# Shaping an antibody against the FAF1 UBX domain

The target is the UBX domain of human FAS-associated factor 1 (FAF1). Its site is a loop of hydrophobic and basic residues, together with neighbouring strands.

Target sequence: NAEPVSKLRIRTPSGEFLERRFLASNKLQIVFDFVASKGFPWDEYKLLSTFPRRDVTQLDPNKSLLEVKLFPQETLFL

Starting antibody Fv: VH: QVQLVQSGAEVKKPGSSVKVSCKASGYTFTDYDIHWVRQAPGQGLEWMGIIILEYDYRYYNQRFKGRVTITADESTSTAYMELSSLRSEDTAVYYCARDLEGENAIEYWGQGTLVTVSS VL: DIVMTQTPLSLSVTPGQPASISCRSSQSLLNEQGETNLHWYLQKPGQSPQLLIYKVSNRASGVPDRFSGSGSGTDFTLKISRVEAEDVGVYYCMQVTDKQATFGQGTKLEIK

The predicted pose of the binder on its target:
Amino acid sequence: NAEPVSKLRIRTPSGEFLERRFLASNKLQIVFDFVASKGFPWDEYKLLSTFPRRDVTQLDPNKSLLEVKLFPQETLFL
Amino acid sequence: QVQLVQSGAEVKKPGSSVKVSCKASGYTFTDYDIHWVRQAPGQGLEWMGIIILEYDYRYYNQRFKGRVTITADESTSTAYMELSSLRSEDTAVYYCARDLEGENAIEYWGQGTLVTVSS
Amino acid sequence: DIVMTQTPLSLSVTPGQPASISCRSSQSLLNEQGETNLHWYLQKPGQSPQLLIYKVSNRASGVPDRFSGSGSGTDFTLKISRVEAEDVGVYYCMQVTDKQATFGQGTKLEIK
């Protein structure tokens, strides 16, 4: 029961936050699928961290959230 | 031409708060991030925090333990930094500074604001 | 917290001679995109700091080519190929990682 969890907050262009918990071992693609399900397809929207600035959509989607440093929590921006 | 003009020097008593302003001109205010950095007399630079103006989002140096609040007013192109529960070791020159577009580096610095905390 | 250590803390140089300033981080600054957010600043006497070098080796606008930066991982160097009188001041490295930024303690450069 000690599987690490990534808590992600994703700010939409309207200023609302999408929040969801993922396993740190989940592939990054699961985050892209989640935001797409909310109306933000990853081929039309970037997903940014801001300090340092990083376009998460340019990372390998087969890497885990842990590997791409989206753990233990992160705020991202559409 | 890019310009950051800060409010004037202040003398404060321990336990009070100070709010330093930083008026930006010469560029689109919300396109860039604003850092706050301080320098105690005879000492080095200490990063305090950043506001990401596009998203109205902030990151703070945790060593200040929640005493720093960074805000902005888009209508006046002005950023603010408030430091609460002032101590004598908070005596320093406080700088606002604008980032280099997309590089996470600081490019343009304000003139600095001396804050003196004394009884 | 990442600690940034500069050496030397003070440097006295004859005009026209080279200078070299080292900056070492307590952890690798290489990120998952292969970038390193390590920057160099100069604070001339009585002035606000100014950007010299960003992302290890890129000169900021208006910075003479006698300034160069290099390094990777944990070890970084700022070089001045021929020191001039206008180069006097305190040099700082700065890193940005994981929602924090940290300056080194500074290196004072003087002309002897």

All structures and outcomes here are computed predictions, untested by experiment. Numbering runs sequentially along each chain rather than following an antibody scheme.

Initially, target F51 nestles among heavy-chain H35, W47, I50 and Y59 and light-chain V96. Target R53 pairs with heavy-chain D33, and target R54 with light-chain E32. Each step makes several swaps in the incumbent, the best design so far.

## Around target F51

Problem 1. Predict the direction in which heavy-chain D33R+I50Y+Y55Q shifts affinity.

Solution. Sharply downward, by prediction, so the incumbent stays. Before the swaps, heavy-chain D33 forms a salt bridge with target R53, I50 touches target F51, and Y55 lies against target T50 and F77. The variant has no reliable pose. Charge repulsion and crowding around target F51 are plausible, but no swap can be blamed alone.

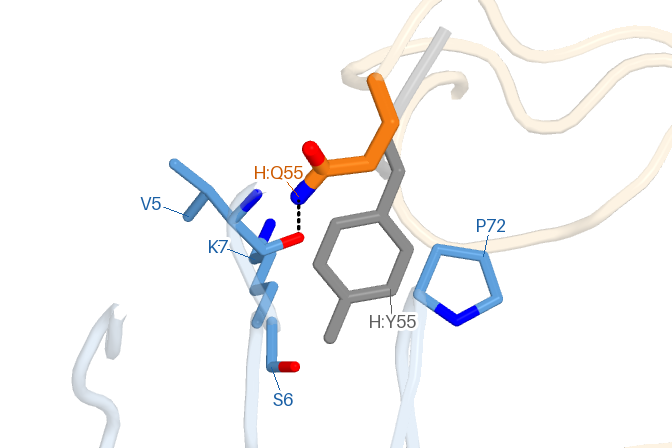
Heavy-chain Y55Q, with the old binder overlaid on the new pose, shows the old side chain in gray, the new in orange, and target V5, S6, K7 and P72 in blue. Each close-up shows one of several predicted models, with close polar atoms joined by dashes; the text follows the consensus of the predictions, so the two can differ.

Problem 2. Rate heavy-chain D56E with light-chain V96W+Q100I as positive, negative or null for affinity.

Solution. Null is the prediction, and the incumbent stays. Light-chain W96 meets target F51 and P52 as valine does, while the other swaps remove faint contacts with target R11 and F51. Target F51 trades heavy-chain H35 and W47 for I52 and Y57, suggesting rearranged packing without net benefit.

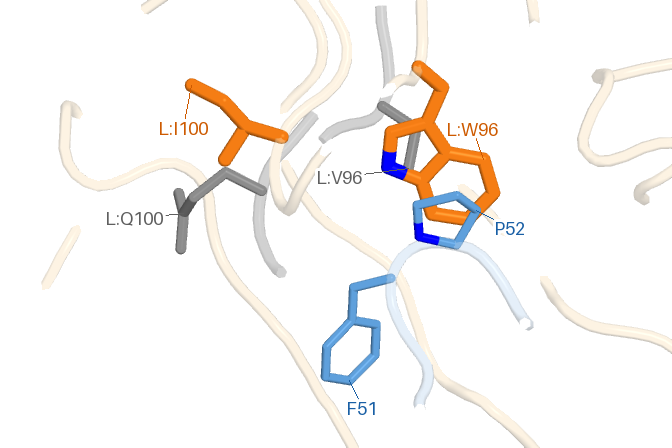
Light-chain V96W+Q100I is shown with target F51 and P52.

Problem 3. Could heavy-chain Y55L+Y59W with light-chain Q33D+K99M cost the binder some grip?

Solution. Yes, the modelled grip loosens, and the swaps are dropped. Heavy-chain Y59 hydrogen-bonds to target T50, whereas W59 lies near target R11, P13 and F77. Light-chain K99 bonds to the backbone of target F51 and pairs with target E74, whereas uncharged M99 meets target L48 and F77. The other swapped residues also change partners in a different pose, perhaps because polar anchors are missing.

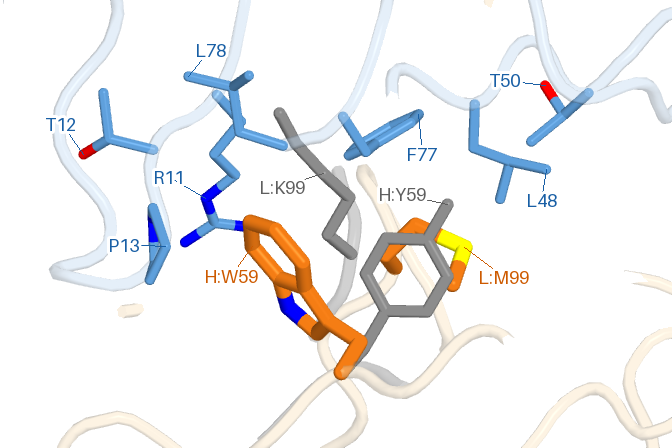
Heavy-chain Y59W and light-chain K99M appear near target R11, P13, L48 and F77, with the old binder overlaid on the new pose.

## The basic loop and its flanks

Problem 4. Would heavy-chain N104D with light-chain Q33L tighten or loosen the grip?

Solution. Tighten it, by prediction, and this becomes the incumbent. In CDR-H3, D104 keeps asparagine's contact with target P52 and hydrogen bond to the target R53 backbone, and now also packs against R53. In CDR-L1, L33 reaches target R54 and Q58 as well as L59. Light-chain E32 gains a salt bridge to target K69. An acid plausibly suits this basic loop, though neither swap is tested alone.

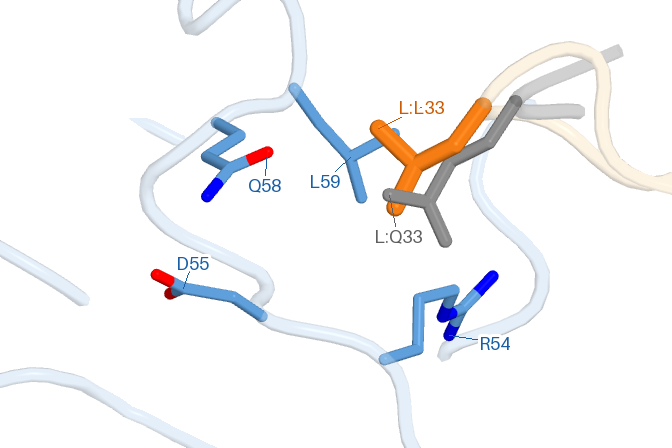
Light-chain Q33L is shown with target R54, D55, Q58 and L59.

Problem 5. In which direction does heavy-chain D104Y with light-chain E32F shift affinity?

Solution. Downward; predicted affinity drops steeply, and the incumbent stays. Heavy-chain D104 holds target P52 and R53, while light-chain E32 bridges target R54 and K69. With rings replacing both acids, no dependable pose emerges. Lost charge pairing, added bulk or both may be responsible.

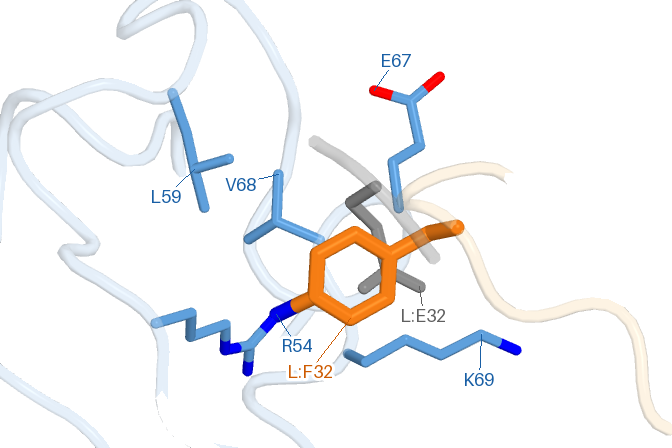
Light-chain E32F is shown with target R54, V68 and K69.

Problem 6. Rate heavy-chain Y59F with light-chain V96F as positive, negative or null.

Solution. Strongly negative for computed affinity, so neither swap is kept. Heavy-chain F59 lacks the hydroxyl that tyrosine offers target T50, and light-chain F96 adds bulk where valine meets target F51 and P52. The new pose is uncertain. Because step 2 tolerates tryptophan at light-chain 96, suspicion leans toward the missing hydroxyl.

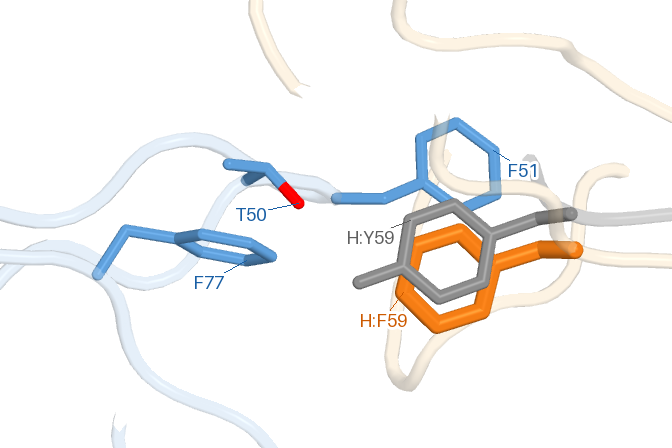
Heavy-chain Y59F is shown with target T50, F51 and F77.

Problem 7. Could heavy-chain Y55F+D99T with light-chain L33Q+T36V cost some grip?

Solution. No, the predicted grip stays about the same, and the incumbent remains. Heavy-chain F55 keeps the backbone hydrogen bond to target R11 and packing against target T50 and F77, adding L48, so this hydroxyl seems dispensable. Light-chain Q33 gives up target Q58. Heavy-chain 99 and light-chain 36 make no lasting target contact before or after.

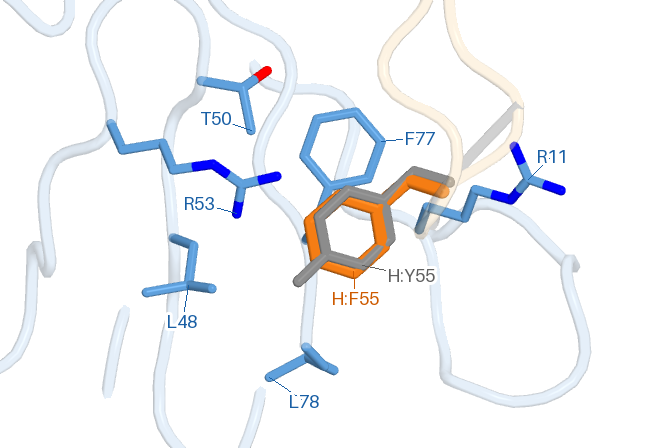
Heavy-chain Y55F is shown with target R11, L48, T50 and F77.

Problem 8. Would heavy-chain D104Y with light-chain E32T+E35D+T97R tighten or loosen the grip?

Solution. Loosen it greatly, by prediction; the incumbent stays. Light-chain E35 and T97 only graze target R53 and P52, respectively, and the variant cannot be placed reliably. The two acids removed in step 5 disappear again. Threonine is small, so bulk at light-chain 32 cannot explain both results; lost charge or heavy-chain Y104 could.

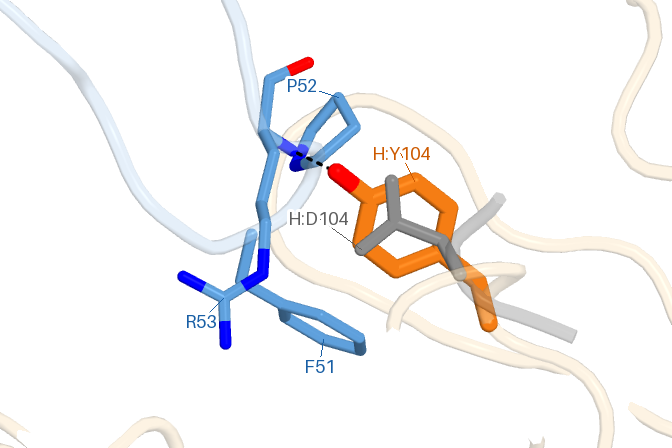
Heavy-chain D104Y is shown with target F51, P52 and R53.

Problem 9. Predict how heavy-chain E54D+Y57L with light-chain L33Y shifts affinity.

Solution. In neither direction; expected affinity is about unchanged, and the incumbent stays. Heavy-chain D54 turns a faint contact with target R53 into a salt bridge. Heavy-chain L57 still touches target F77 but loses tyrosine's hydrogen bond to target T75. Light-chain Y33 loses target Q58, and light-chain E32 its bridge to target R54. Gains and losses may cancel.

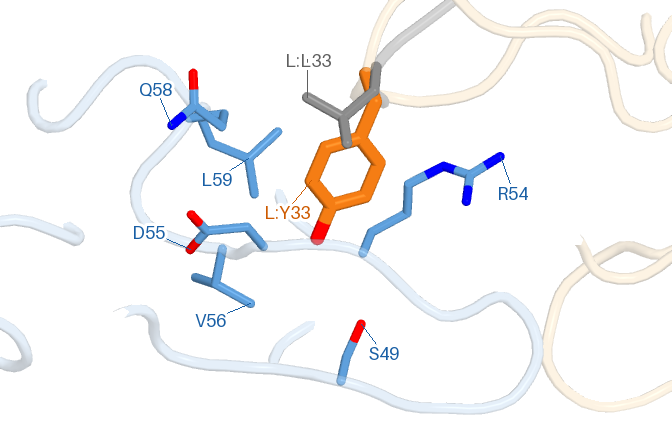
Light-chain L33Y is shown with target R54, Q58 and L59.

## The rim of the interface

Problem 10. Rate heavy-chain D99G with light-chain D98N+Q100S as positive, negative or null.

Solution. Slightly positive for predicted affinity, giving a new incumbent. Heavy-chain 99 still has no stable target contact. In CDR-L3, N98 brushes target F51 and P52 but no longer K69, and S100 grazes target F51 as glutamine does. These contacts do not explain the small gain.

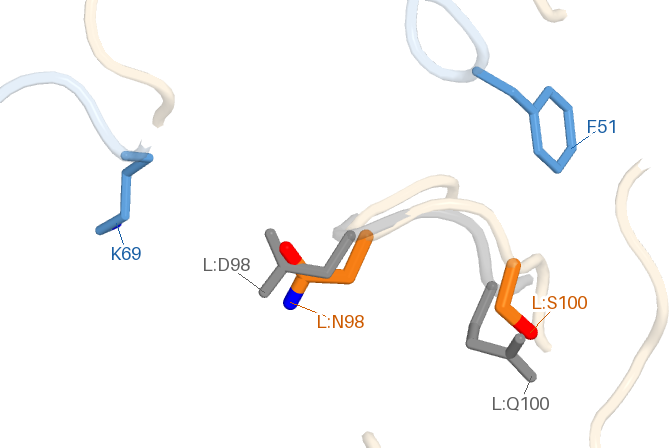
Light-chain D98N+Q100S is shown with target F51 and K69.

Problem 11. Could heavy-chain D31E+I52L with light-chain L38A+T97F cost some grip?

Solution. No, the modelled grip tightens, and all four swaps carry forward. Like their predecessors, heavy-chain L52 rests on target T50 and light-chain F97 skims target P52; the other two positions make no lasting target contact. Heavy-chain Y55 shifts its packing from target T50 to R11, and heavy-chain D33 loses its bridge to target R53. The contacts offer no clear cause for the improvement.

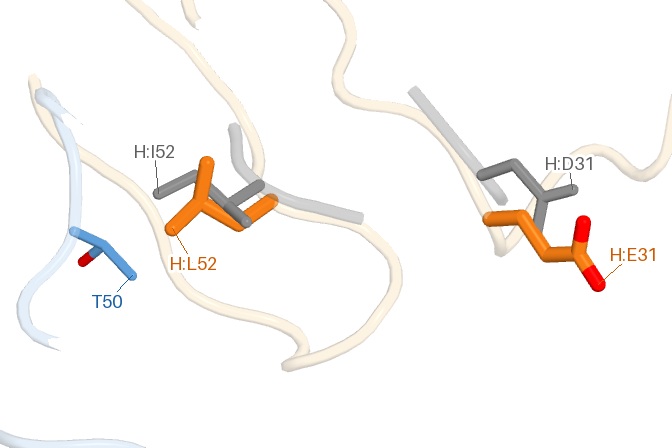
Heavy-chain D31E+I52L is shown with target T50.

## CDR-H2 and the light-chain loops

Problem 12. Would heavy-chain H35I+Y55F with light-chain N98A tighten or loosen the grip?

Solution. Loosen it, by prediction, so the incumbent stays. Heavy-chain I35 loses histidine's contact with target F51, and heavy-chain D104 stops packing against target F51 and R53. Heavy-chain F55 sits as in step 7, and light-chain 98 remains peripheral. Poorer packing around the target loop may outweigh new salt bridges from heavy-chain D33 and E54 to target R53.

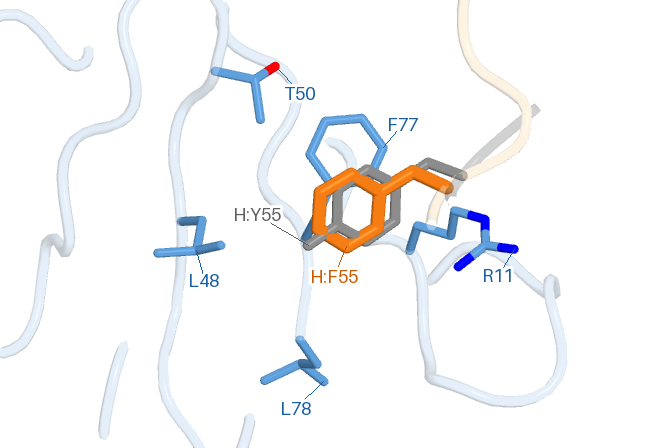
Heavy-chain Y55F is shown with target R11, L48, T50 and F77.

Problem 13. In which direction does heavy-chain H35I+Y55I with light-chain K99W+S100M shift affinity?

Solution. Far downward, by prediction; nothing is kept. Heavy-chain H35 and light-chain K99 engage target F51, light-chain S100 grazes it, and heavy-chain Y55 covers target R11 and F77. Their replacements yield no trustworthy pose. Losing both the tyrosine ring and the lysine that pairs with target E74, as in step 3, may contribute.

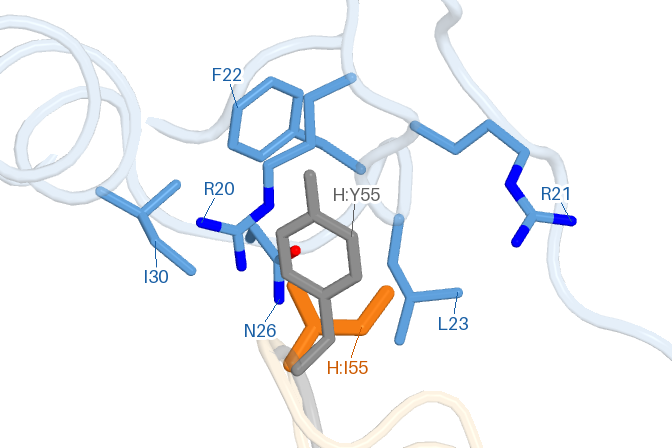
Heavy-chain Y55I appears near target R20, R21, F22 and L23, with the old binder overlaid on the new pose.

Problem 14. Rate heavy-chain Y55M with light-chain S100F as positive, negative or null.

Solution. Strongly negative for predicted affinity; the incumbent stays. Heavy-chain M55 retains the backbone bond to target R11 and contact with target F77, but packs against target T50 instead of R11. Light-chain F100 still only skims target F51. These modest changes hardly explain the drop, though heavy-chain D104 also loses its hold on target R53, which may matter.

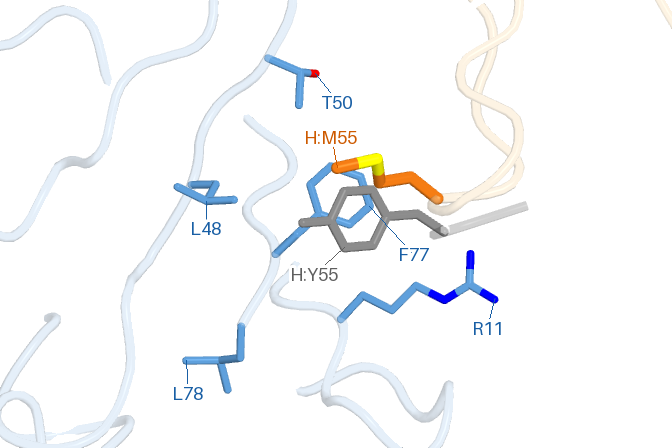
Heavy-chain Y55M is shown with target R11, T50 and F77.

Problem 15. Could heavy-chain Y55D+Y59N with light-chain N31D+L33I cost some grip?

Solution. Yes, the computed grip loosens greatly, and the swaps are discarded. Heavy-chain D55 gains a salt bridge to target R11, but heavy-chain N59 loses target T50 and F51, and heavy-chain Y57 stops packing against target T75 and F77. Light-chain I33 loses target Q58, while light-chain D31 grazes target P52 instead of R54. A new charge pair apparently cannot replace the aromatic packing.

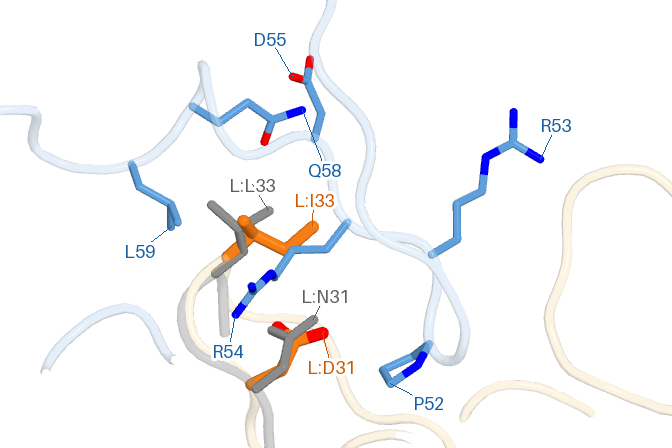
Light-chain N31D+L33I is shown with target P52, R54, Q58 and L59.

Problem 16. Would heavy-chain L52N+E54W with light-chain E32Y+K99I tighten or loosen the grip?

Solution. Loosen it severely, by prediction; the incumbent stays. Heavy-chain L52 rests on target T50, and heavy-chain E54 brushes target R11. The light-chain swaps remove the charges that pair with target R54, K69 and E74. That loss is a plausible cause, but no credible pose is available to check it.

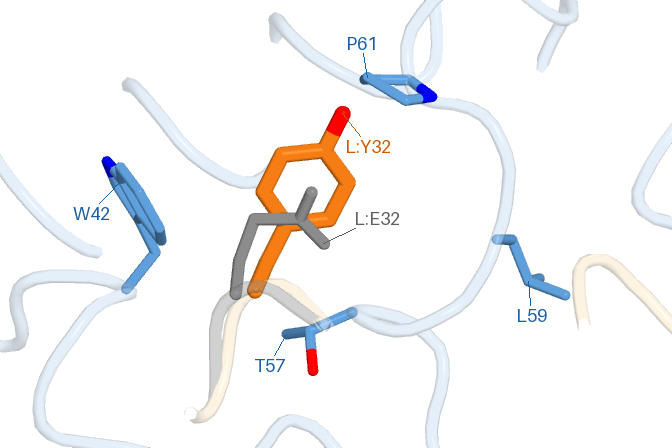
Light-chain E32Y appears near target W42, T57, L59 and P61, with the old binder overlaid on the new pose.

## The whole interface

The best design comes from step 11, carrying heavy-chain D31E+I52L+D99G+N104D and light-chain Q33L+L38A+T97F+D98N+Q100S. It is predicted to be far better than the start, with moderate confidence in its interface.

Final antibody Fv: VH: QVQLVQSGAEVKKPGSSVKVSCKASGYTFTEYDIHWVRQAPGQGLEWMGIILLEYDYRYYNQRFKGRVTITADESTSTAYMELSSLRSEDTAVYYCARGLEGEDAIEYWGQGTLVTVSS VL: DIVMTQTPLSLSVTPGQPASISCRSSQSLLNELGETNAHWYLQKPGQSPQLLIYKVSNRASGVPDRFSGSGSGTDFTLKISRVEAEDVGVYYCMQVFNKSATFGQGTKLEIK

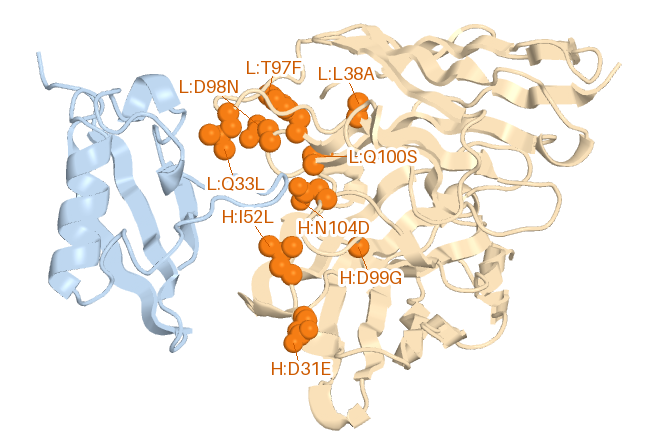
The final complex shows the target in pale blue, the binder in pale orange, and side chains that differ from the start as orange spheres.

The predictions favor enclosing target F51 with aromatic and aliphatic side chains: heavy-chain H35, W47, I50 and Y59 and light-chain V96 and A101. They favor tyrosine at heavy-chain 59, hydrogen-bonded to target T50, and an aromatic ring at heavy-chain 55, beside target R11 and F77.

Around this core they favor complementary charge: aspartate at heavy-chain 104 against target R53, glutamate at light-chain 32 between target R54 and K69, and lysine at light-chain 99 opposite target E74. Light-chain 33 appears more forgiving, accepting leucine, glutamine or tyrosine near target L59.

Because the swaps come in groups, each preference is an inference. On that evidence, the predictions argue against neutralizing those three charged positions, replacing heavy-chain Y59, removing the ring at heavy-chain 55, or trading close packing for extra salt bridges.